The target was a protein phosphatase from Planctomycetota.

Target sequence: MREIEPGRLWIGNSGDLQDPARWLPLNVEAVVELADSEPAAHLPRHLIHCRFPLADGGENPDWLIRIAAQTVADLIRDRIPTLVACAWGMSRSLVTVATGLALVRRSSIRQELLSLTATGPADVSPALVAQFQAVCERA

Starting nanobody (VHH) binder, numbered sequentially along the chain: QVQLQESGGGLVQAGGSLRLSCAVSGISASKLNHYWYRQAPGKQRELVAIILRSGFILYADSAKGRFTISRDNTKNTVYLQMDNLKPEDTAVYYCNARIGYAQYWGQGTQVTVSS

Predicted starting complex, target first:
Amino acid sequence: MREIEPGRLWIGNSGDLQDPARWLPLNVEAVVELADSEPAAHLPRHLIHCRFPLADGGENPDWLIRIAAQTVADLIRDRIPTLVACAWGMSRSLVTVATGLALVRRSSIRQELLSLTATGPADVSPALVAQFQAVCERA
Amino acid sequence: QVQLQESGGGLVQAGGSLRLSCAVSGISASKLNHYWYRQAPGKQRELVAIILRSGFILYADSAKGRFTISRDNTKNTVYLQMDNLKPEDTAVYYCNARIGYAQYWGQGTQVTVSS
């Protein structure tokens, strides 16, 4: 689990979701779960809990990409302490958070990915990046 | 034990080219994410280019269109081709490689671009 914006934004993996003791003391208020193949997390009822079952590749429906990216962007914009997680925290979470940051900052997804891939483990799918760009950036 | 060794630095005239090499030992380069950083005198270290183990490539704005990162798995080496060099590219260039949270650094190679 890594901190992206101090006190406001984290990227994690399925192990982090299964062990809330790792992040509840950080005052996380929203959890965005992106894995399509892991068991759903069972989280305290007071948390905002969103689940968008993204595949790690280019085969996701455009509408799913759009609502996942926009949800993360809205949480970032409102400064809600948010944990975004997928299976390994190395592709889907990175691309979705990069897209959310790009939407808020009016920057490019690739520029946000440059910064994010320097913060920890990364194994970003090129097809996933291309799809997020096509859906969430101007053609 | 993973080790990185940079080479290919030196003195070059503005407009010239250099190719930096980062030789990897102790692990296949194909299993690592590779990063080139640079640090000019009196400045903070800055990221120049990334090649992920998947082959996905990212460049800083200062490098776009002039620098090319590549990996040759048969030679277990990562390269930074630098074209149309400018005096502001003068820096020590560092190879960095990552697997999980583990990081490995080379000792750096000096690039000096004279006007």

All structures and binding outcomes described here were predicted rather than measured.

The first candidate, I57V+Y59W in the binder's CDR2, was predicted to engage the target more strongly than the starting design did, and became the baseline. Ile57 had grazed target Arg110, whereas Val57 made no steady contact. Tyr59 had only brushed target Gln111 and Leu114, but Trp59 packed against Arg110. Binder Ile50 and Leu58 gained packing with target Thr117, while binder Phe56 and Arg98 lost theirs with target Val124 and Ala118, respectively. A broad indole ring suits an arginine side chain, although neither change could be credited alone.

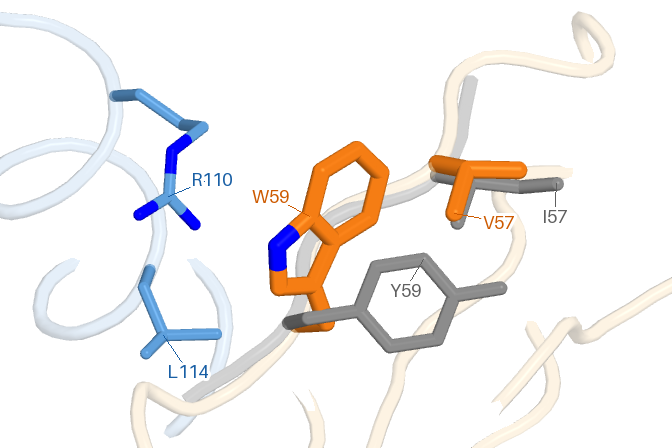
I57V+Y59W near target Arg110 and Leu114, with old side chains gray, new ones orange and target residues blue. In every panel, a dashed line is a polar contact in that particular model; the text follows the consensus of the predictions, so the two can differ.

The computed verdict on Y35R+S54D was greatly reduced binding. Tyr35 in CDR1 had packed against target Thr117 and hydrogen-bonded to its backbone, and Ser54 in CDR2 had bonded to the backbone of target Val124. The candidate could not be placed reliably on the target, perhaps because charged groups are costly to strip of water at sites that had held neutral ones.

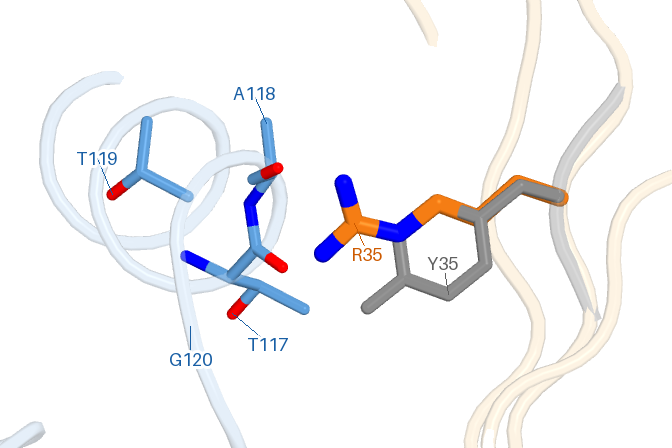
Y35R laid onto the baseline's pose, beside target Thr117, Ala118, Thr119 and Gly120.

S54Y+G100L left predicted affinity much diminished versus the baseline. Ser54 had supplied its hydrogen bond, while Gly100 in CDR3 had lightly touched target Pro121. No dependable complex emerged, so crowding from the two bulkier side chains remained only a plausible explanation.

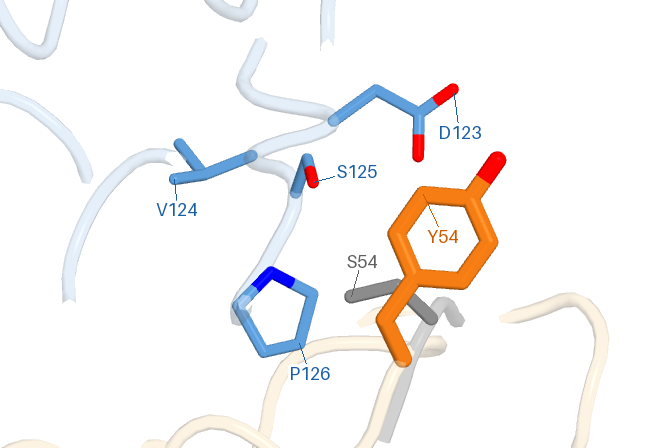
S54Y beside target Asp123, Val124, Ser125 and Pro126.

After R98G, the binder was expected to show a large loss in affinity relative to the baseline. Arg98 in CDR3 had hydrogen-bonded to the backbone of target Ala118, and with glycine there the binding arrangement became uncertain. Glycine has no side chain to donate a bond and also loosens the main chain; either effect could have mattered.

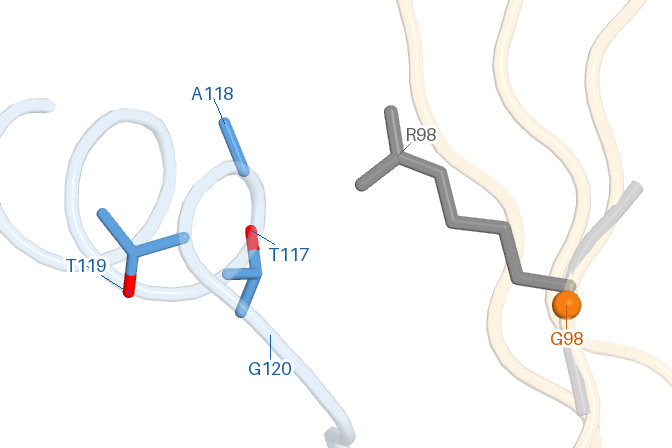
R98G near target Thr117, Ala118, Thr119 and Gly120.

The S54T+R98F candidate was predicted to engage the target far less strongly than the baseline did. Both original residues had bonded to the target's backbone, and no trustworthy structure showed what their replacements did. Threonine keeps a hydroxyl but adds a methyl group, while the phenylalanine ring cannot reproduce arginine's hydrogen bonding.

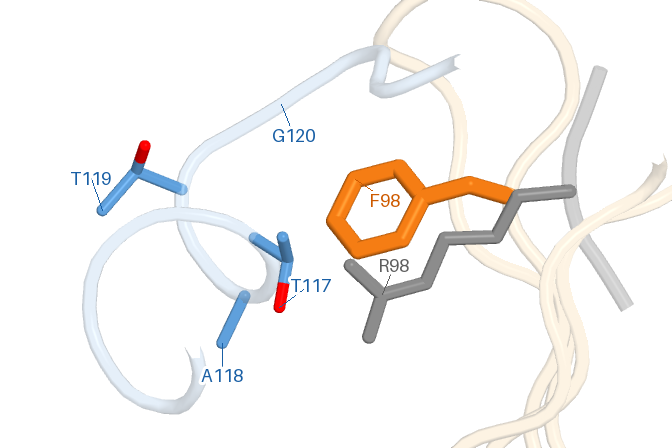
R98F alongside target residues Thr117 through Gly120.

For L58M+W59Q, both in CDR2, the modelled verdict was sharply reduced binding. Leu58 had nestled against target Arg110, Leu113, Leu114 and Thr117, with Trp59 also covering Arg110. The candidate found no convincing placement. A flexible methionine and a polar glutamine may together have covered this largely hydrophobic helical surface poorly.

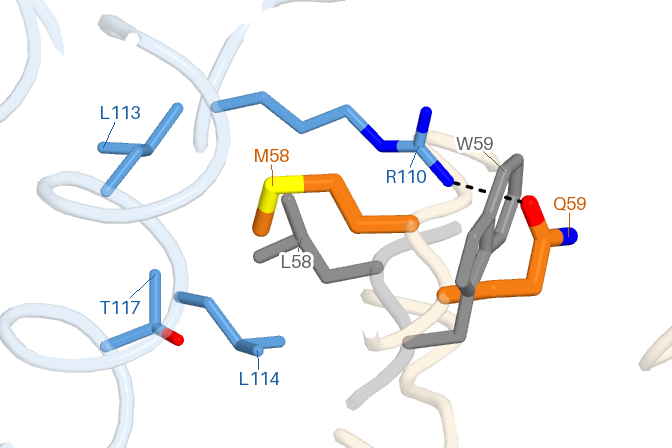
L58M+W59Q with target Arg110, Leu113, Leu114 and Thr117.

With K31L in CDR1, predicted affinity was roughly retained from the baseline. Neither lysine nor leucine made steady contact with the target, which probably explained why removing the charge mattered so little. The change was not carried forward.

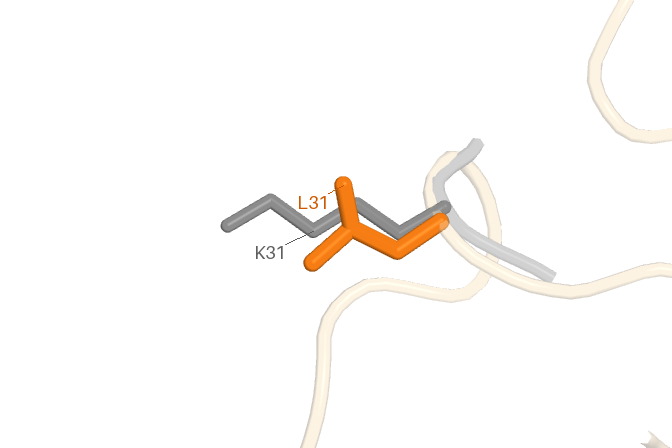
K31L, with no target residue close enough to be drawn.

After F56L in CDR2, the binder was expected to show a large gain in affinity, and this candidate became the baseline. Phe56 had rested on target Pro126 and Val129; Leu56 kept both and also reached Val124. Nearby, binder Leu52 gained packing with target Ala122. The smaller aliphatic side chain apparently fitted this nonpolar patch better than a flat ring.

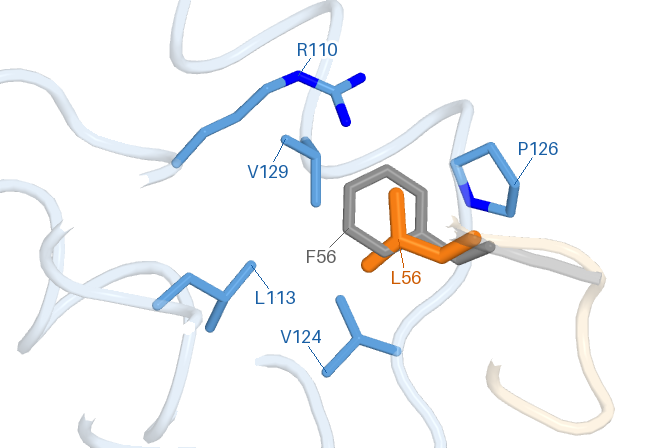
F56L among target Arg110, Leu113, Val124, Pro126 and Val129.

The V57Y+G100N candidate was modelled as engaging the target much less strongly than the baseline did. Binder Val57 by now hydrogen-bonded through its backbone to target Arg110, and Tyr57 preserved that bond. Asn100, like Gly100, skimmed target Pro121, adding only a faint contact with target Met90. These contacts did not explain the loss.

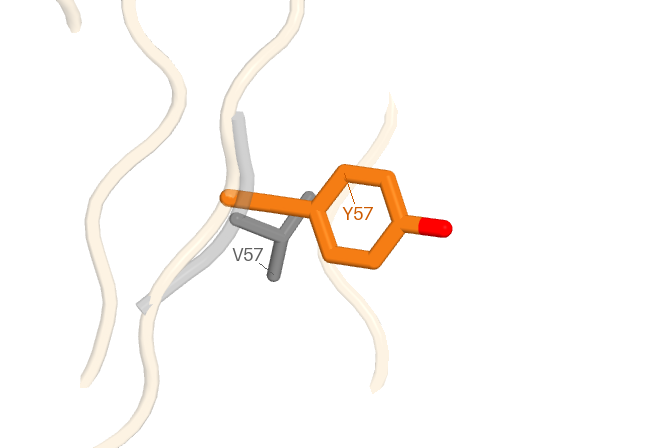
V57Y, with no target residue near enough to appear.

The predicted verdict on L56I was greatly reduced binding. Ile56 still met target Val124, Pro126 and Val129, but binder Leu52 lost its packing with target Ala122, and binder Ser54 came against Pro126. Isoleucine branches closer to the backbone than leucine, which may have altered how the loop was seated despite the similar hydrophobicity.

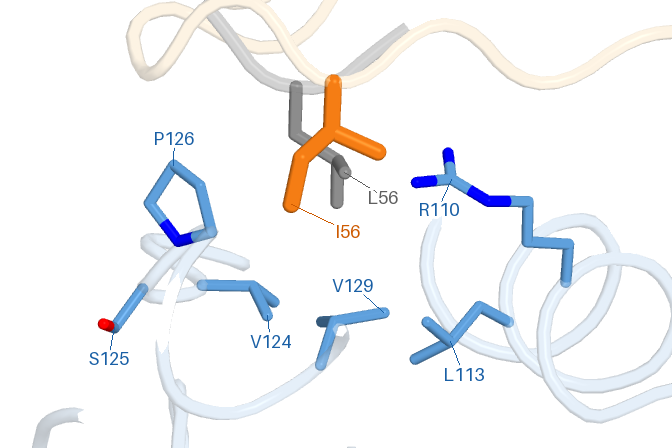
L56I among target Arg110, Leu113, Val124, Pro126 and Val129.

R98Q left computed affinity far below that of the baseline. The hydrogen bond from Arg98 to the backbone of target Ala118 disappeared, and Gln98 merely grazed target Gly120. Glutamine can donate hydrogen bonds, but presumably lacked the reach or the charged guanidinium group suited to this site.

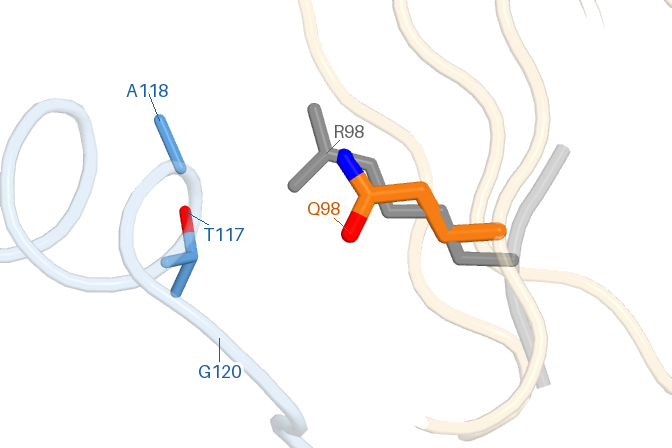
R98Q near target Thr117, Ala118 and Gly120.

After L56W, the binder showed a steep predicted loss in affinity. Leu56 had fitted against target Val124, Pro126 and Val129, whereas the tryptophan candidate had no reliable bound arrangement. Together with the phenylalanine result, this suggested that the patch accommodated large rings poorly.

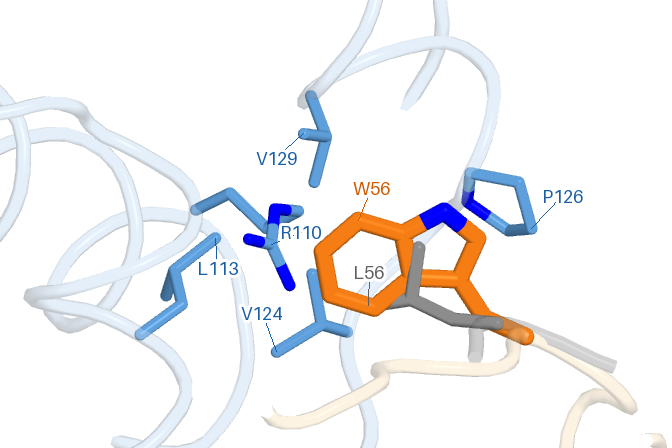
L56W with target Arg110, Leu113, Val124, Pro126 and Val129.

The Y35Q candidate was predicted to engage the target about as strongly as the baseline did. Gln35 gave up tyrosine's hydrogen bond and packing with target Thr117, only brushing that residue and Ala118. New packing may have compensated: binder Ile50, Arg98 and Tyr101 met target Ala118, Thr119 and Gly120, respectively. Tyr35 thus seemed replaceable, but it stayed in the baseline.

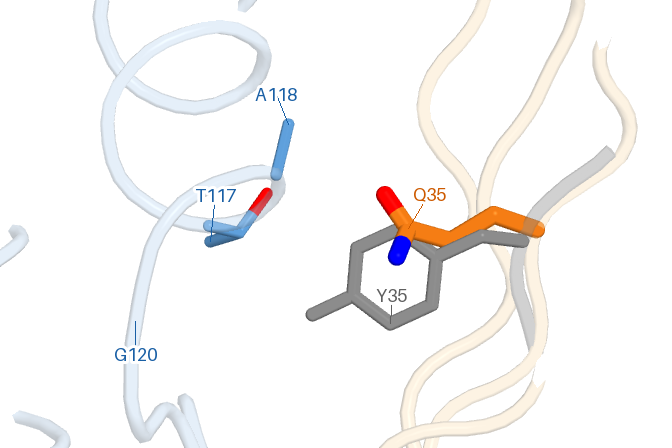
Y35Q beside target Thr117, Ala118 and Gly120.

The computed verdict on R98K was severely reduced binding. Lys98 kept both the positive charge and the hydrogen bond to the backbone of target Ala118, so the contacts offered no explanation. Arginine's longer reach and planar array of donors may have provided a geometry that lysine could not.

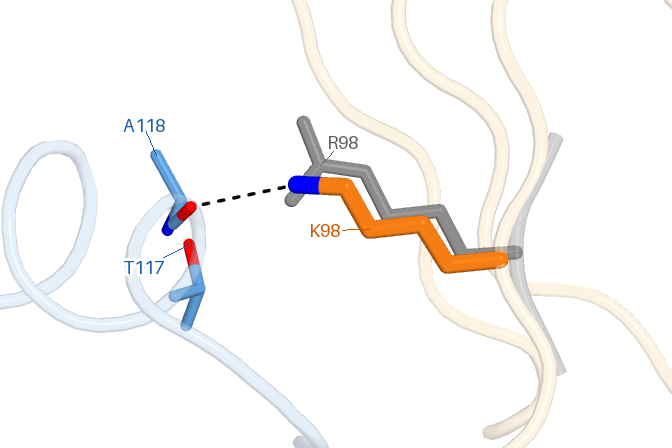
R98K next to target Thr117 and Ala118.

With S54V, predicted affinity was diminished versus the baseline. Val54 packed against target Asp123 but forfeited serine's hydrogen bond to the backbone of target Val124. A nonpolar contact with an acidic residue was probably a poor exchange for a well-placed hydroxyl.

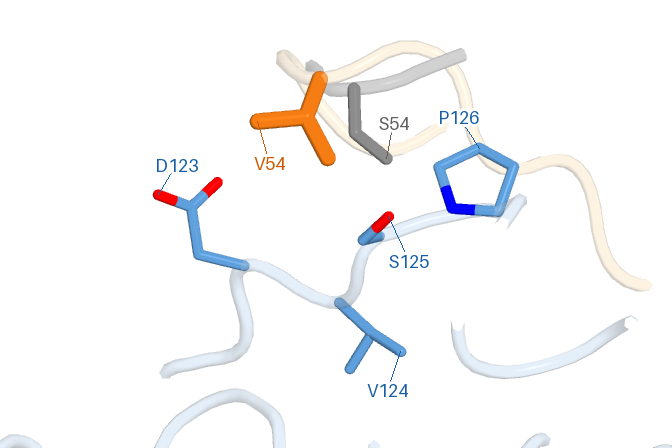
S54V beside target Asp123, Val124, Ser125 and Pro126.

After Y35I+L58D, the binder was expected to show a large loss in affinity. Tyr35 had bonded to target Thr117, and Leu58 had covered target Arg110, Leu113, Leu114 and Thr117; the new contacts could not be assigned with confidence. A carboxylate facing leucines was a likely liability, although the two changes were not tested separately.

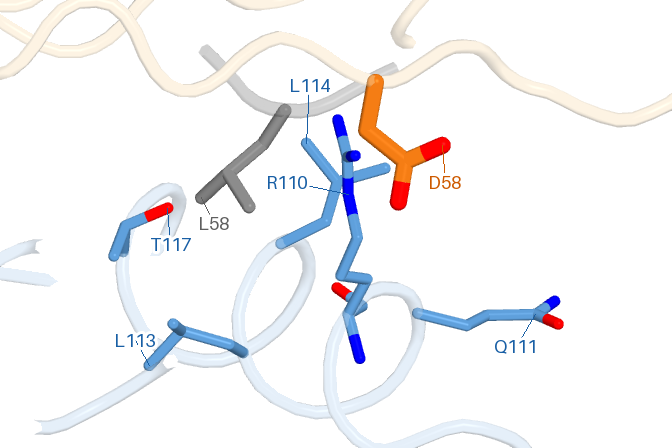
L58D with target Arg110, Gln111, Leu113, Leu114 and Thr117.

The W59Y+I99L candidate was predicted to engage the target more strongly than the baseline did, and both changes were kept. By this stage Trp59 no longer packed against target Arg110 and only skimmed Gln111 and Leu114; the restored tyrosine just brushed Leu114. Binder position 99 in CDR3 made no steady contact with either side chain. The contacts left the gain unexplained.

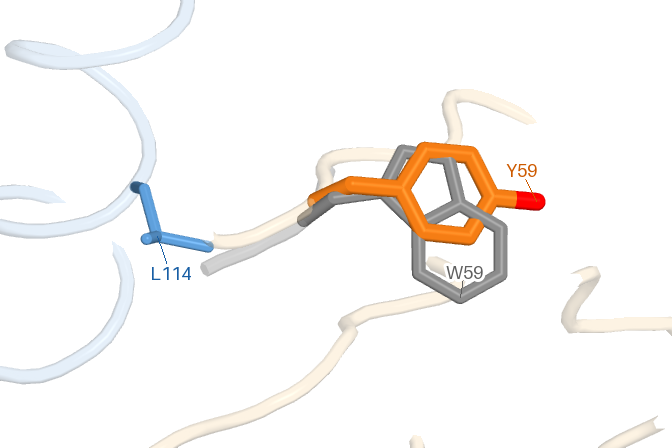
W59Y near target Leu114.

The modelled verdict on I50V in CDR2 was improved binding, and the change was adopted. Val50 packed against target Leu114 as Ile50 had, while binder Tyr35 gained packing with target Ala118, and binder Tyr101 with target Gly120. Trimming one carbon may have let the neighbouring surfaces settle closer.

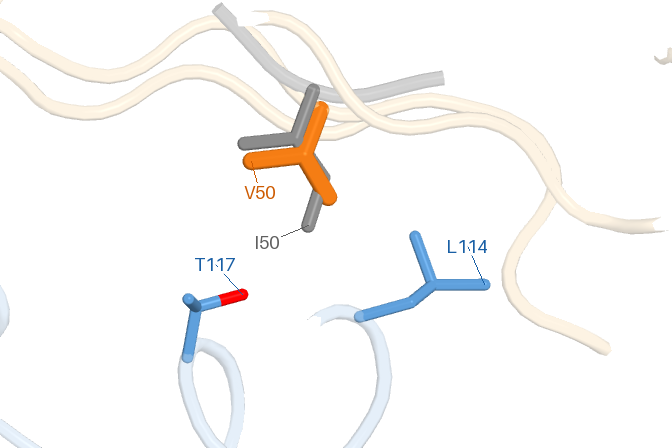
I50V beside target Leu114 and Thr117.

The best design overall carried I50V+F56L+I57V+I99L, with position 59 back at its original tyrosine. It was predicted to bind far better than the starting design, through a confidently modelled interface.

Final sequence: QVQLQESGGGLVQAGGSLRLSCAVSGISASKLNHYWYRQAPGKQRELVAVILRSGLVLYADSAKGRFTISRDNTKNTVYLQMDNLKPEDTAVYYCNARLGYAQYWGQGTQVTVSS

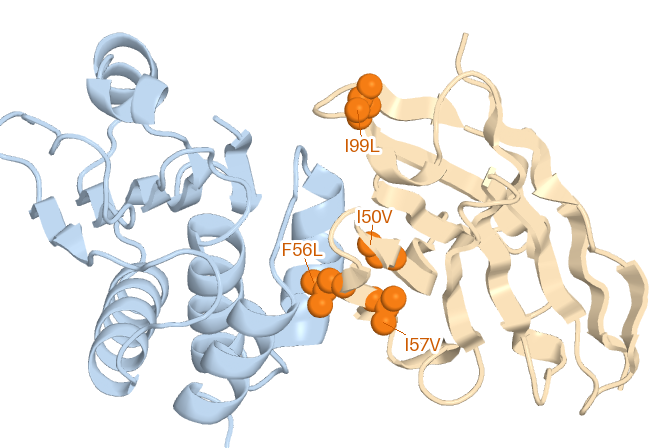
The whole final complex, with the target pale blue, the binder pale orange and side chains that differ from the start as orange spheres.

Taken together, the predictions favored compact aliphatic side chains against the target's nonpolar patches. Binder Leu56 suited target Val124, Pro126 and Val129 better than phenylalanine, isoleucine or tryptophan did. Binder Leu58 covered the target helix at Arg110, Leu113 and Leu114, where binder Val50 and framework Leu47 also met Leu114, and binder Leu52 lay against target Thr117, Ala122 and Val124.

Around this packing, they favored hydrogen bonds to the target's backbone, above all from binder Arg98 to Ala118 and also from Ser54 to Val124. Binder Tyr35 bonded to target Thr117, though glutamine was tolerated in its place, and the backbone of binder Val57 bonded to target Arg110. The binder's Asn33 bonded to target Ala122, its Arg53 formed a salt bridge with target Asp123, and its Tyr101 rested on target Gly120 and Pro121, but these residues were never varied.

The predictions argued against replacing binder Arg98, even with lysine, against rings or beta branching at position 56, and against valine at position 54. With less certainty, because those changes came in pairs, they also disfavored new charges at binder positions 35, 54 and 58, and larger residues in place of Gly100.